User: The target is a bacterial MarR family transcriptional regulator: MLKTVKVHDAVKGEDSISGTGVLVDRLWPRGIAKADLDYDEWFKDVAPSPELRKWWGHDDDSFQEFSRRYRAELDDRESEELTRLLSLAKEGDLTLLFGAADREINHAVVLKDWLEEHLEK

The starting nanobody is: EVKLVESGGGLVQPGGSLRLSCAASGFTVSTADMAWYRQTPGKQRDLVADISSEGYTDYGDSVKGRFTISRDNTKNTVYLQMNSLKPEDTAVYYCTAVYKESPTSLSSGLSWGQGTQVTVSS

This is the structural model for those sequences.
């Protein structure tokens, strides 16, 4: 089972980490003390490239194009972190932790959908 | 041991300039995503500027055009050039690093420096 959880909700107890908790942001989330977040791994290199992140600027109007570009990056990515993430998703419950303000418009939602598609192959 | 040491803070008049340095040891800055945060008493730390391992830079809206983040790989050091300083730039400035915990680790680590005080006052 895959889910996405905003790190601030996990720290407040308003949401919970199921199975393996993996932080998928490139930078440490704002306003979160490391001691307060109970995550297992931080795979920063599965996050969107710095170039794509700068282009997107978290503009809701361009989220569809961002999603398309990020999926293209994931399709082409030959990273051990992404391979390990797929393995974790196959083995059990996996929670993708993210810091973005919008719980529905963010890269972790795109990554979750991408992983689910690759599990069903 | 990963260690970050900030320096270059001080007292400066509005409109002045300062250059902060963040000397790193225990990892190579060119393989890490580096950032500067700042904090005023009673508030959360705000992201000021970041530089990716690939060299891409980004800035907070309030400092864009006035601050420049840069990296010197030969000195294993990251800089924040702060120009046209304003009283609202007064804060403790922290350097951070997101790096691989070992050459073979998949998981990332986080380190913070101890901070350097910047005070902008007439």
């Amino acid at each position: 089972m895959l889910k996405t959880v905003k790190v601030h909700d996990a720290v407040k107890g308003e949401d919970s980490i199921s199975g393996t908790g993996v932080l998928v942001d490139r930078l440490w989330p704002r306003g979160i003390a490391k001691a307060d977040l109970d995550y297992d791994e931080w795979f920063k290199d599965v996050a969107p490239s710095p170039e794509l992140r700068k282009w997107w600027g978290h503009d809701d109007d361009s989220f569809q194009e961002f999603s398309r570009r990020y999926r293209a990056e994931l399709d082409d990515r030959e990273s051990e972190e992404l391979t390990r993430l797929l393995s974790l998703a196959k083995e059990g419950d996996l929670t993708l932790l993210f810091g973005a303000a919008d719980r529905e418009i963010n890269h972790a939602v795109v990554l979750k959908d991408w992983l689910e598609e690759h599990l069903e192959k | 041991e990963v260690k970050l040491v900030e320096s270059g803070g001080g007292l400066v008049q509005p409109g002045g300039s300062l250059r902060l340095s963040c000397a790193a040891s225990g990892f190579t800055v060119s393989t890490a995503d580096m950032a500067w945060y700042r904090q005023t008493p009673g508030k959360q730390r705000d992201l000021v500027a970041d530089i990716s391992s690939e060299g891409y830079t980004d800035y907070g809206d309030s400092v864009k055009g006035r601050f420049t983040i840069s990296r010197d790989n030969t000195k294993n050091t990251v800089y924040l050039q702060m120009n046209s300083l304003k009283p609202e730039d007064t804060a403790v400035y922290y350097c951070t690093a997101v790096y691989k915990e070992s050459p073979t680790s998949l998981s990332s680590g986080l380190s913070w420096g101890q901070g350097t005080q910047v005070t902008v006052s007439s």

How does it sit on the target?

Reply: Every structure and outcome here reflects a computer prediction of the interface, not a measurement. Numbering runs sequentially along each chain, without an antibody scheme.

In CDR3, binder S107 and S108 hydrogen-bond to the target strand around W42, while binder L106 rests against target F43, E80, E81 and R84. CDR2 covers target L27 and P50. In CDR1, D33 forms salt bridges with target R26 and K44, and framework D46 pairs with target R30.

User: Binder Y56 touches target P50 and E51, L106 lies by target F43, and S108 meets target W42 and K44. What do Y56D, L106V and S108T do?

Reply: Predicted affinity is lower, so the starting design remains the current lead. No reliable pose emerges, and the three effects cannot be separated.

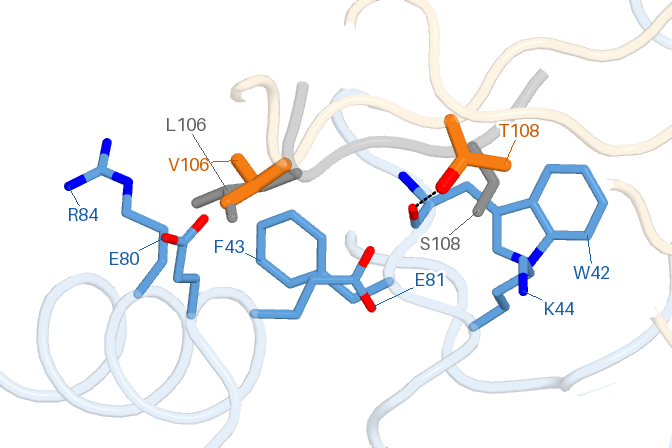
L106V and S108T near target W42, F43 and E81, with old side chains gray, new ones orange and target residues blue. These views use one predicted model apiece and draw its polar contacts as dashes; a bond that most other predictions lack is treated as absent in the text.

User: Binder S52 touches target P50, and L110 touches target W28 and W42. What about S52W and L110S, with S108V beside the strand?

Reply: This candidate is expected to reduce affinity and is dropped. Its placement is too uncertain for contacts to explain why.

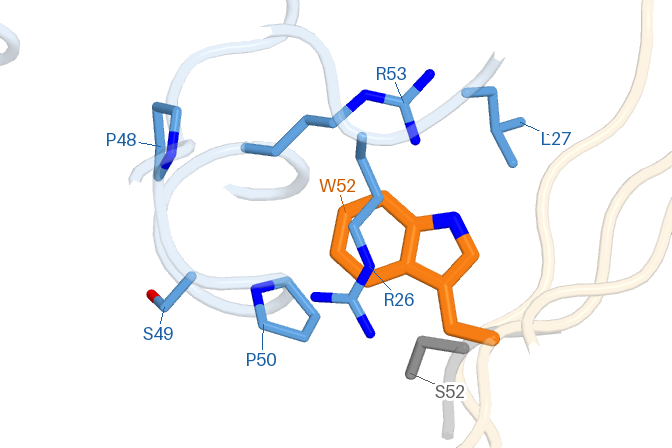
S52W near target R26, L27, P50 and R53.

User: And S108K alone, replacing the serine against target W42 and K44?

Reply: Predicted affinity is much lower, with no dependable pose, so serine stays. A long side chain may fit poorly where the two backbones meet, and target K44 could also repel the lysine.

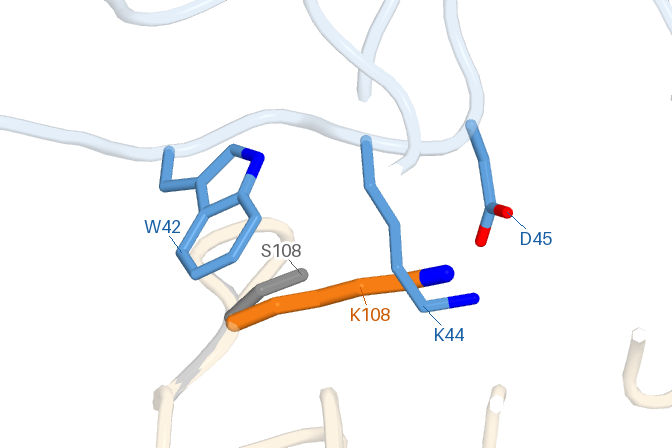
S108K laid onto the earlier design's pose, beside target W42, K44 and D45.

User: Binder S52 and Y56 both touch target P50, and the tyrosine hydrogen-bonds to target E51. How do S52G and Y56F fare?

Reply: They are expected to reduce affinity, and neither is kept. Glycine might loosen the loop, but there is no trustworthy structure to support that.

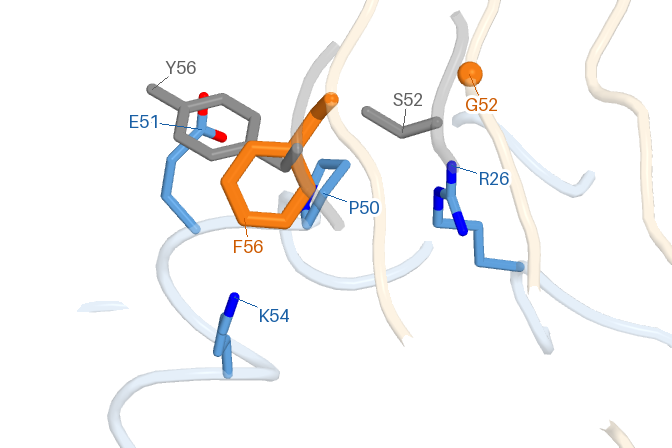
Y56F and S52G near target P50, E51 and K54.

User: What if Y56F, at that same patch, comes with S108Y, next to target W42?

Reply: Predicted affinity is lower than for the current lead, still the starting design. The binding arrangement is unresolved, and either edit could be responsible.

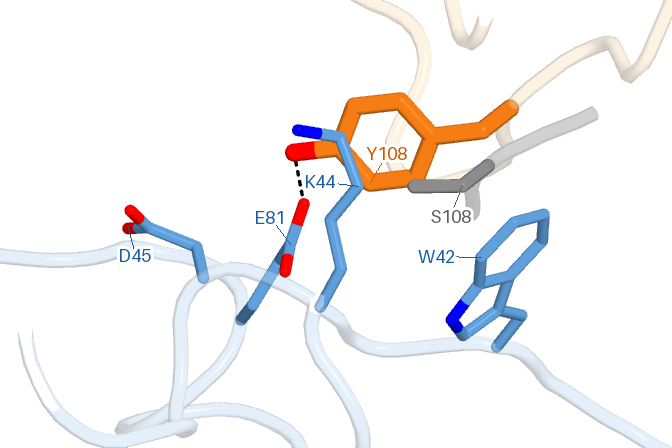
S108Y beside target W42, K44, D45 and E81.

User: Binder S53 only grazes target R26, as G109 does target W42. What happens with S53E and G109T?

Reply: Predicted affinity is higher, and this candidate becomes the current lead. Binder E53 forms a salt bridge with target R26, though it sits near the target's negative D45, and T109 hydrogen-bonds to target K34. Binder S108 loses one hydrogen bond to target W42, and L110 loses its packing there. The new polar contacts plausibly outweigh those losses, but neither edit can take sole credit.

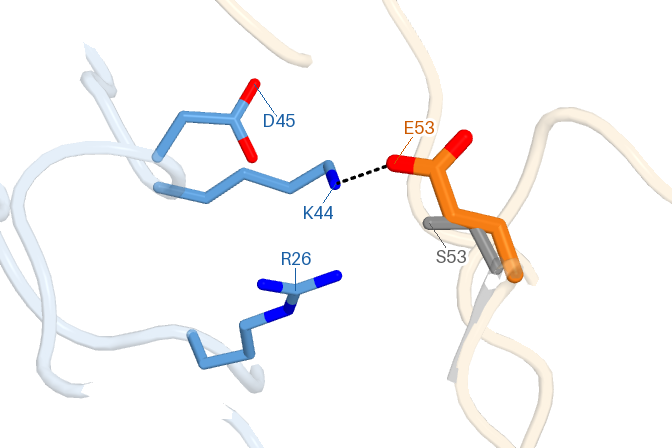
S53E among target R26, K44 and D45.

User: From there, what about Y56A and S108D? The tyrosine still contacts target P50 and E51, and the serine target W42 and K44.

Reply: The pair is expected to reduce affinity and is set aside. Binder A56 touches only target P50. Binder D108 keeps the backbone pairing and adds a hydrogen bond to target K44's backbone, but brings its charge near target D45. That repulsion may contribute, as may binder D33's lost packing against target R26.

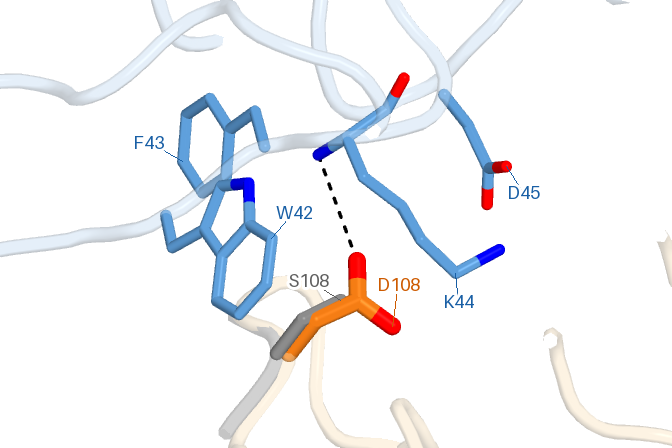
S108D beside target W42, F43, K44 and D45.

User: Binder E53 pairs with target R26 and lies near target D45. What does E53Q do?

Reply: Predicted affinity is essentially unchanged, so the current lead keeps glutamate. Glutamine only brushes target R26 and K44. Losing an attraction and a repulsion together may roughly cancel out.

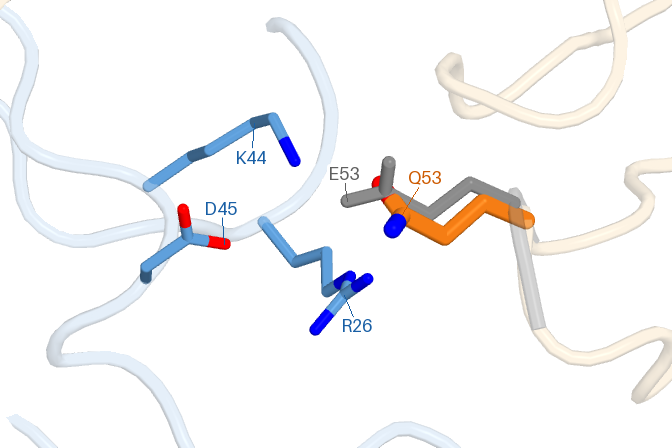
E53Q near target R26, K44 and D45.

User: What about S108Y by itself, where serine lies against target W42 and K44?

Reply: It is expected to reduce affinity and is not kept. The tyrosine preserves the backbone pairing and hydrogen-bonds to target D45. However, binder D50 loses its salt bridge to target R53, and binder D33 and S52 lose packing. Accommodating the ring probably shifts the nanobody, so a local gain costs contacts elsewhere.

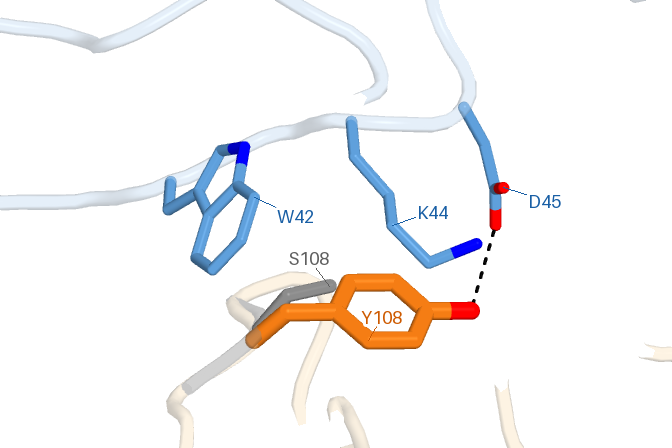
S108Y with target W42, K44 and D45.

User: Binder S107 hydrogen-bonds to target E41 and the W42 backbone, next to S108's backbone pairing. How do S107A and S108D compare?

Reply: Predicted affinity is far lower, and the current lead stands. No convincing pose is found. Alanine lacks serine's hydroxyl, which may weaken the hold on the strand, though aspartate could share the blame.

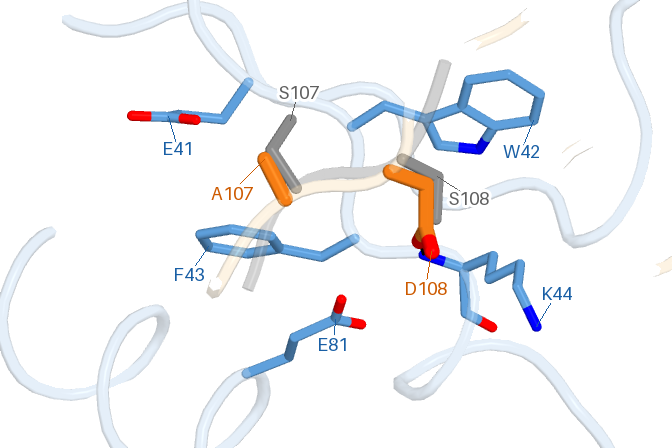
S108D and S107A along target E41, W42, F43 and K44.

User: Binder Y56 contacts target P50 and E51, while T109 bonds to target K34. What follows from Y56K and T109A?

Reply: Together they are expected to reduce affinity sharply, so both are discarded. Alanine cannot make threonine's side-chain hydrogen bond, but without a settled pose the cause stays open.

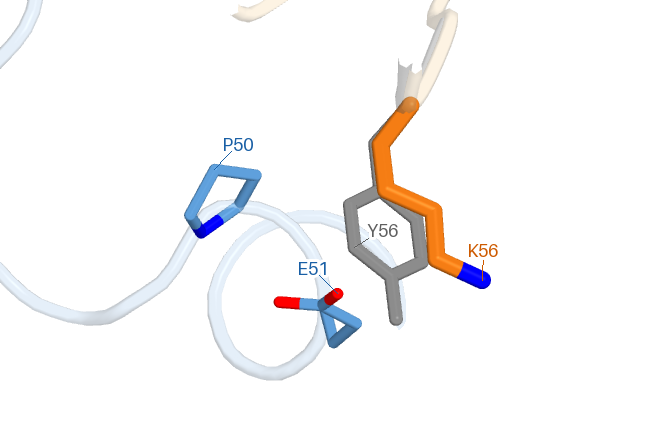
Y56K beside target P50 and E51.

User: Binder D50 and D58 both form salt bridges with target R53, and D50 also touches target L27. What about D50M and D58I, plus E53Q opposite target R26?

Reply: This candidate is expected to enhance affinity, and all three edits enter the current lead. Binder M50 packs against target L27, Q53 hydrogen-bonds to target K44, and I58 lightly touches target L27 and R53. The replaced residues' salt bridges disappear, along with binder Y37's bond to target W28 and some packing by binder D33 and S52.

Nonpolar side chains may suit the area around target L27, since burying charges is costly. E53Q alone made little difference, which hints at the other two edits without isolating either.

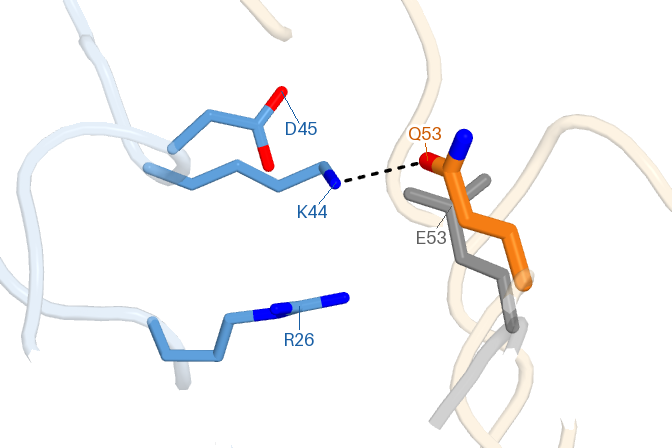
E53Q with target R26, K44 and D45.

User: And Y56A alone, removing the ring that touches target P50 and hydrogen-bonds to E51?

Reply: Predicted affinity is higher, making this the current lead. Alanine retains contact with target P50, binder I58 now packs there too, and binder Q44 gains a hydrogen bond to target R30. The small side chain may let CDR2 settle closer. This casts suspicion on S108D in the earlier pairing with Y56A, although the surrounding sequence has changed.

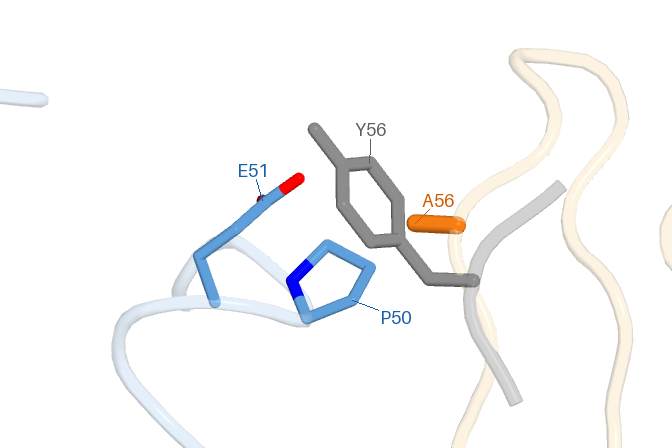
Y56A beside target P50 and E51.

User: Binder D33 bridges target R26 and K44, and S107 bonds to target E41 and W42. What do D33E and S107M give?

Reply: They give much lower predicted affinity and are not carried forward. Both lengthen side chains at polar contacts that may need precise spacing, but the pose is too doubtful to confirm this.

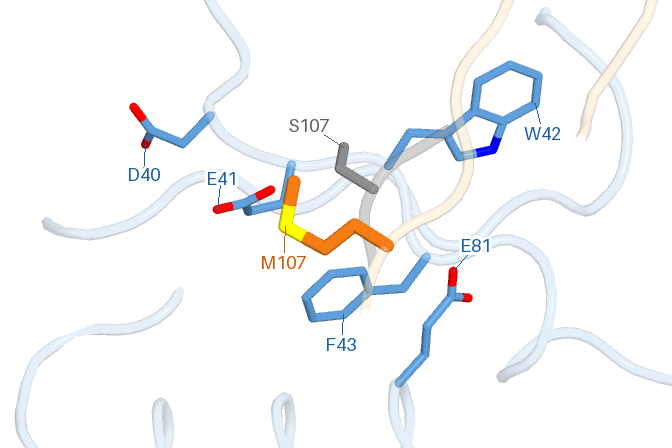
S107M near target D40, E41, W42 and F43.

User: Binder S107 and S108 lie along target W42, and L110 touches target W28. How about S107V, S108F and L110Q?

Reply: These edits are expected to reduce affinity greatly, leaving the current lead unchanged. The nanobody cannot be placed with confidence. Swapping polar and nonpolar character at three positions may disrupt CDR3's fit.

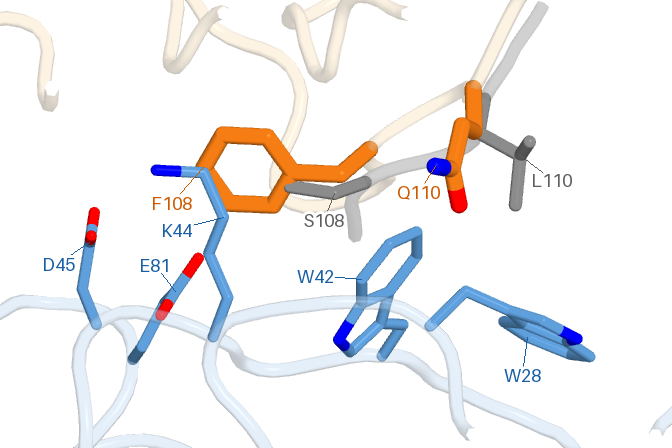
S108F and L110Q near target W28, W42 and K44.

User: What does S108E do, given that the serine now contacts just target W42?

Reply: Predicted affinity is lower, so serine is retained. Glutamate keeps the backbone bond and forms a salt bridge with target K44, but approaches the target's acidic D45 and E81, while binder I58 loses its packing on target P50. Repulsion and extra bulk probably outweigh the new bridge.

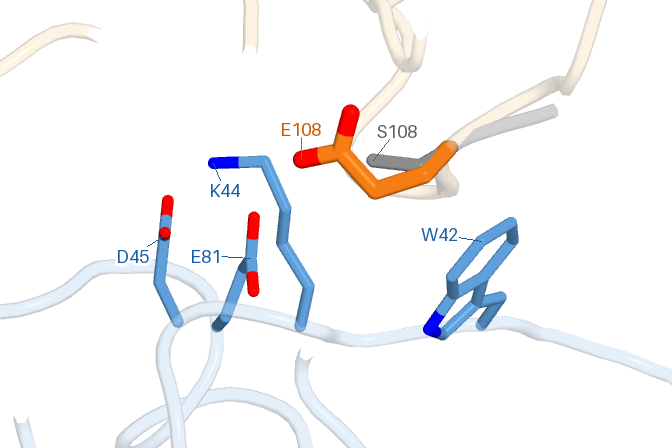
S108E among target W42, K44, D45 and E81.

User: Which design is best overall?

Reply: It carries D50M, S53Q, Y56A, D58I and G109T relative to the start: EVKLVESGGGLVQPGGSLRLSCAASGFTVSTADMAWYRQTPGKQRDLVAMISQEGATIYGDSVKGRFTISRDNTKNTVYLQMNSLKPEDTAVYYCTAVYKESPTSLSSTLSWGQGTQVTVSS

Its predicted affinity is much higher than the starting design's, with moderate confidence in the modelled interface.

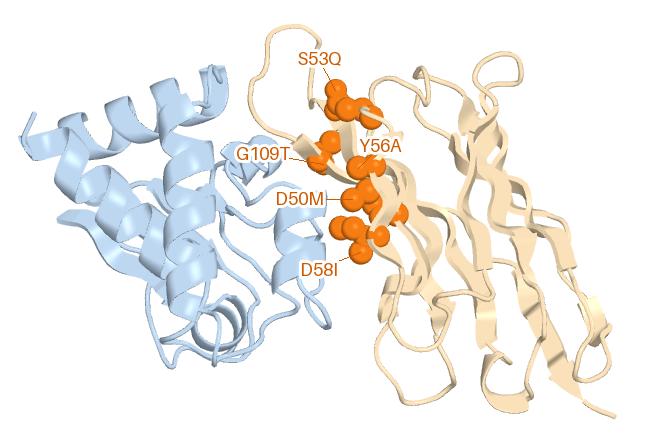
The whole final complex, with the target pale blue, the binder pale orange and side chains that differ from the start as orange spheres.

User: What does this target want from a binder?

Reply: The predictions favor a CDR3 lying along the target's E41 to F43 strand, with serines at binder positions 107 and 108. Around them, binder V98, L106 and L110 supply nonpolar packing, and T109 reaches target K34. Binder D33, E54 and D46 offer negative charge to target R26, K44 and R30, while binder K100 pairs with target E81, though none of these charges is tested alone.

In CDR2, they favor nonpolar M50 and I58 near target L27 and P50, a small alanine at binder position 56, and a polar residue at 53.

They disfavor enlarging binder S108, even when that adds a hydrogen bond or salt bridge. Replacing binder S107 also looks risky: every candidate doing so has far lower predicted affinity, although each carries other edits too.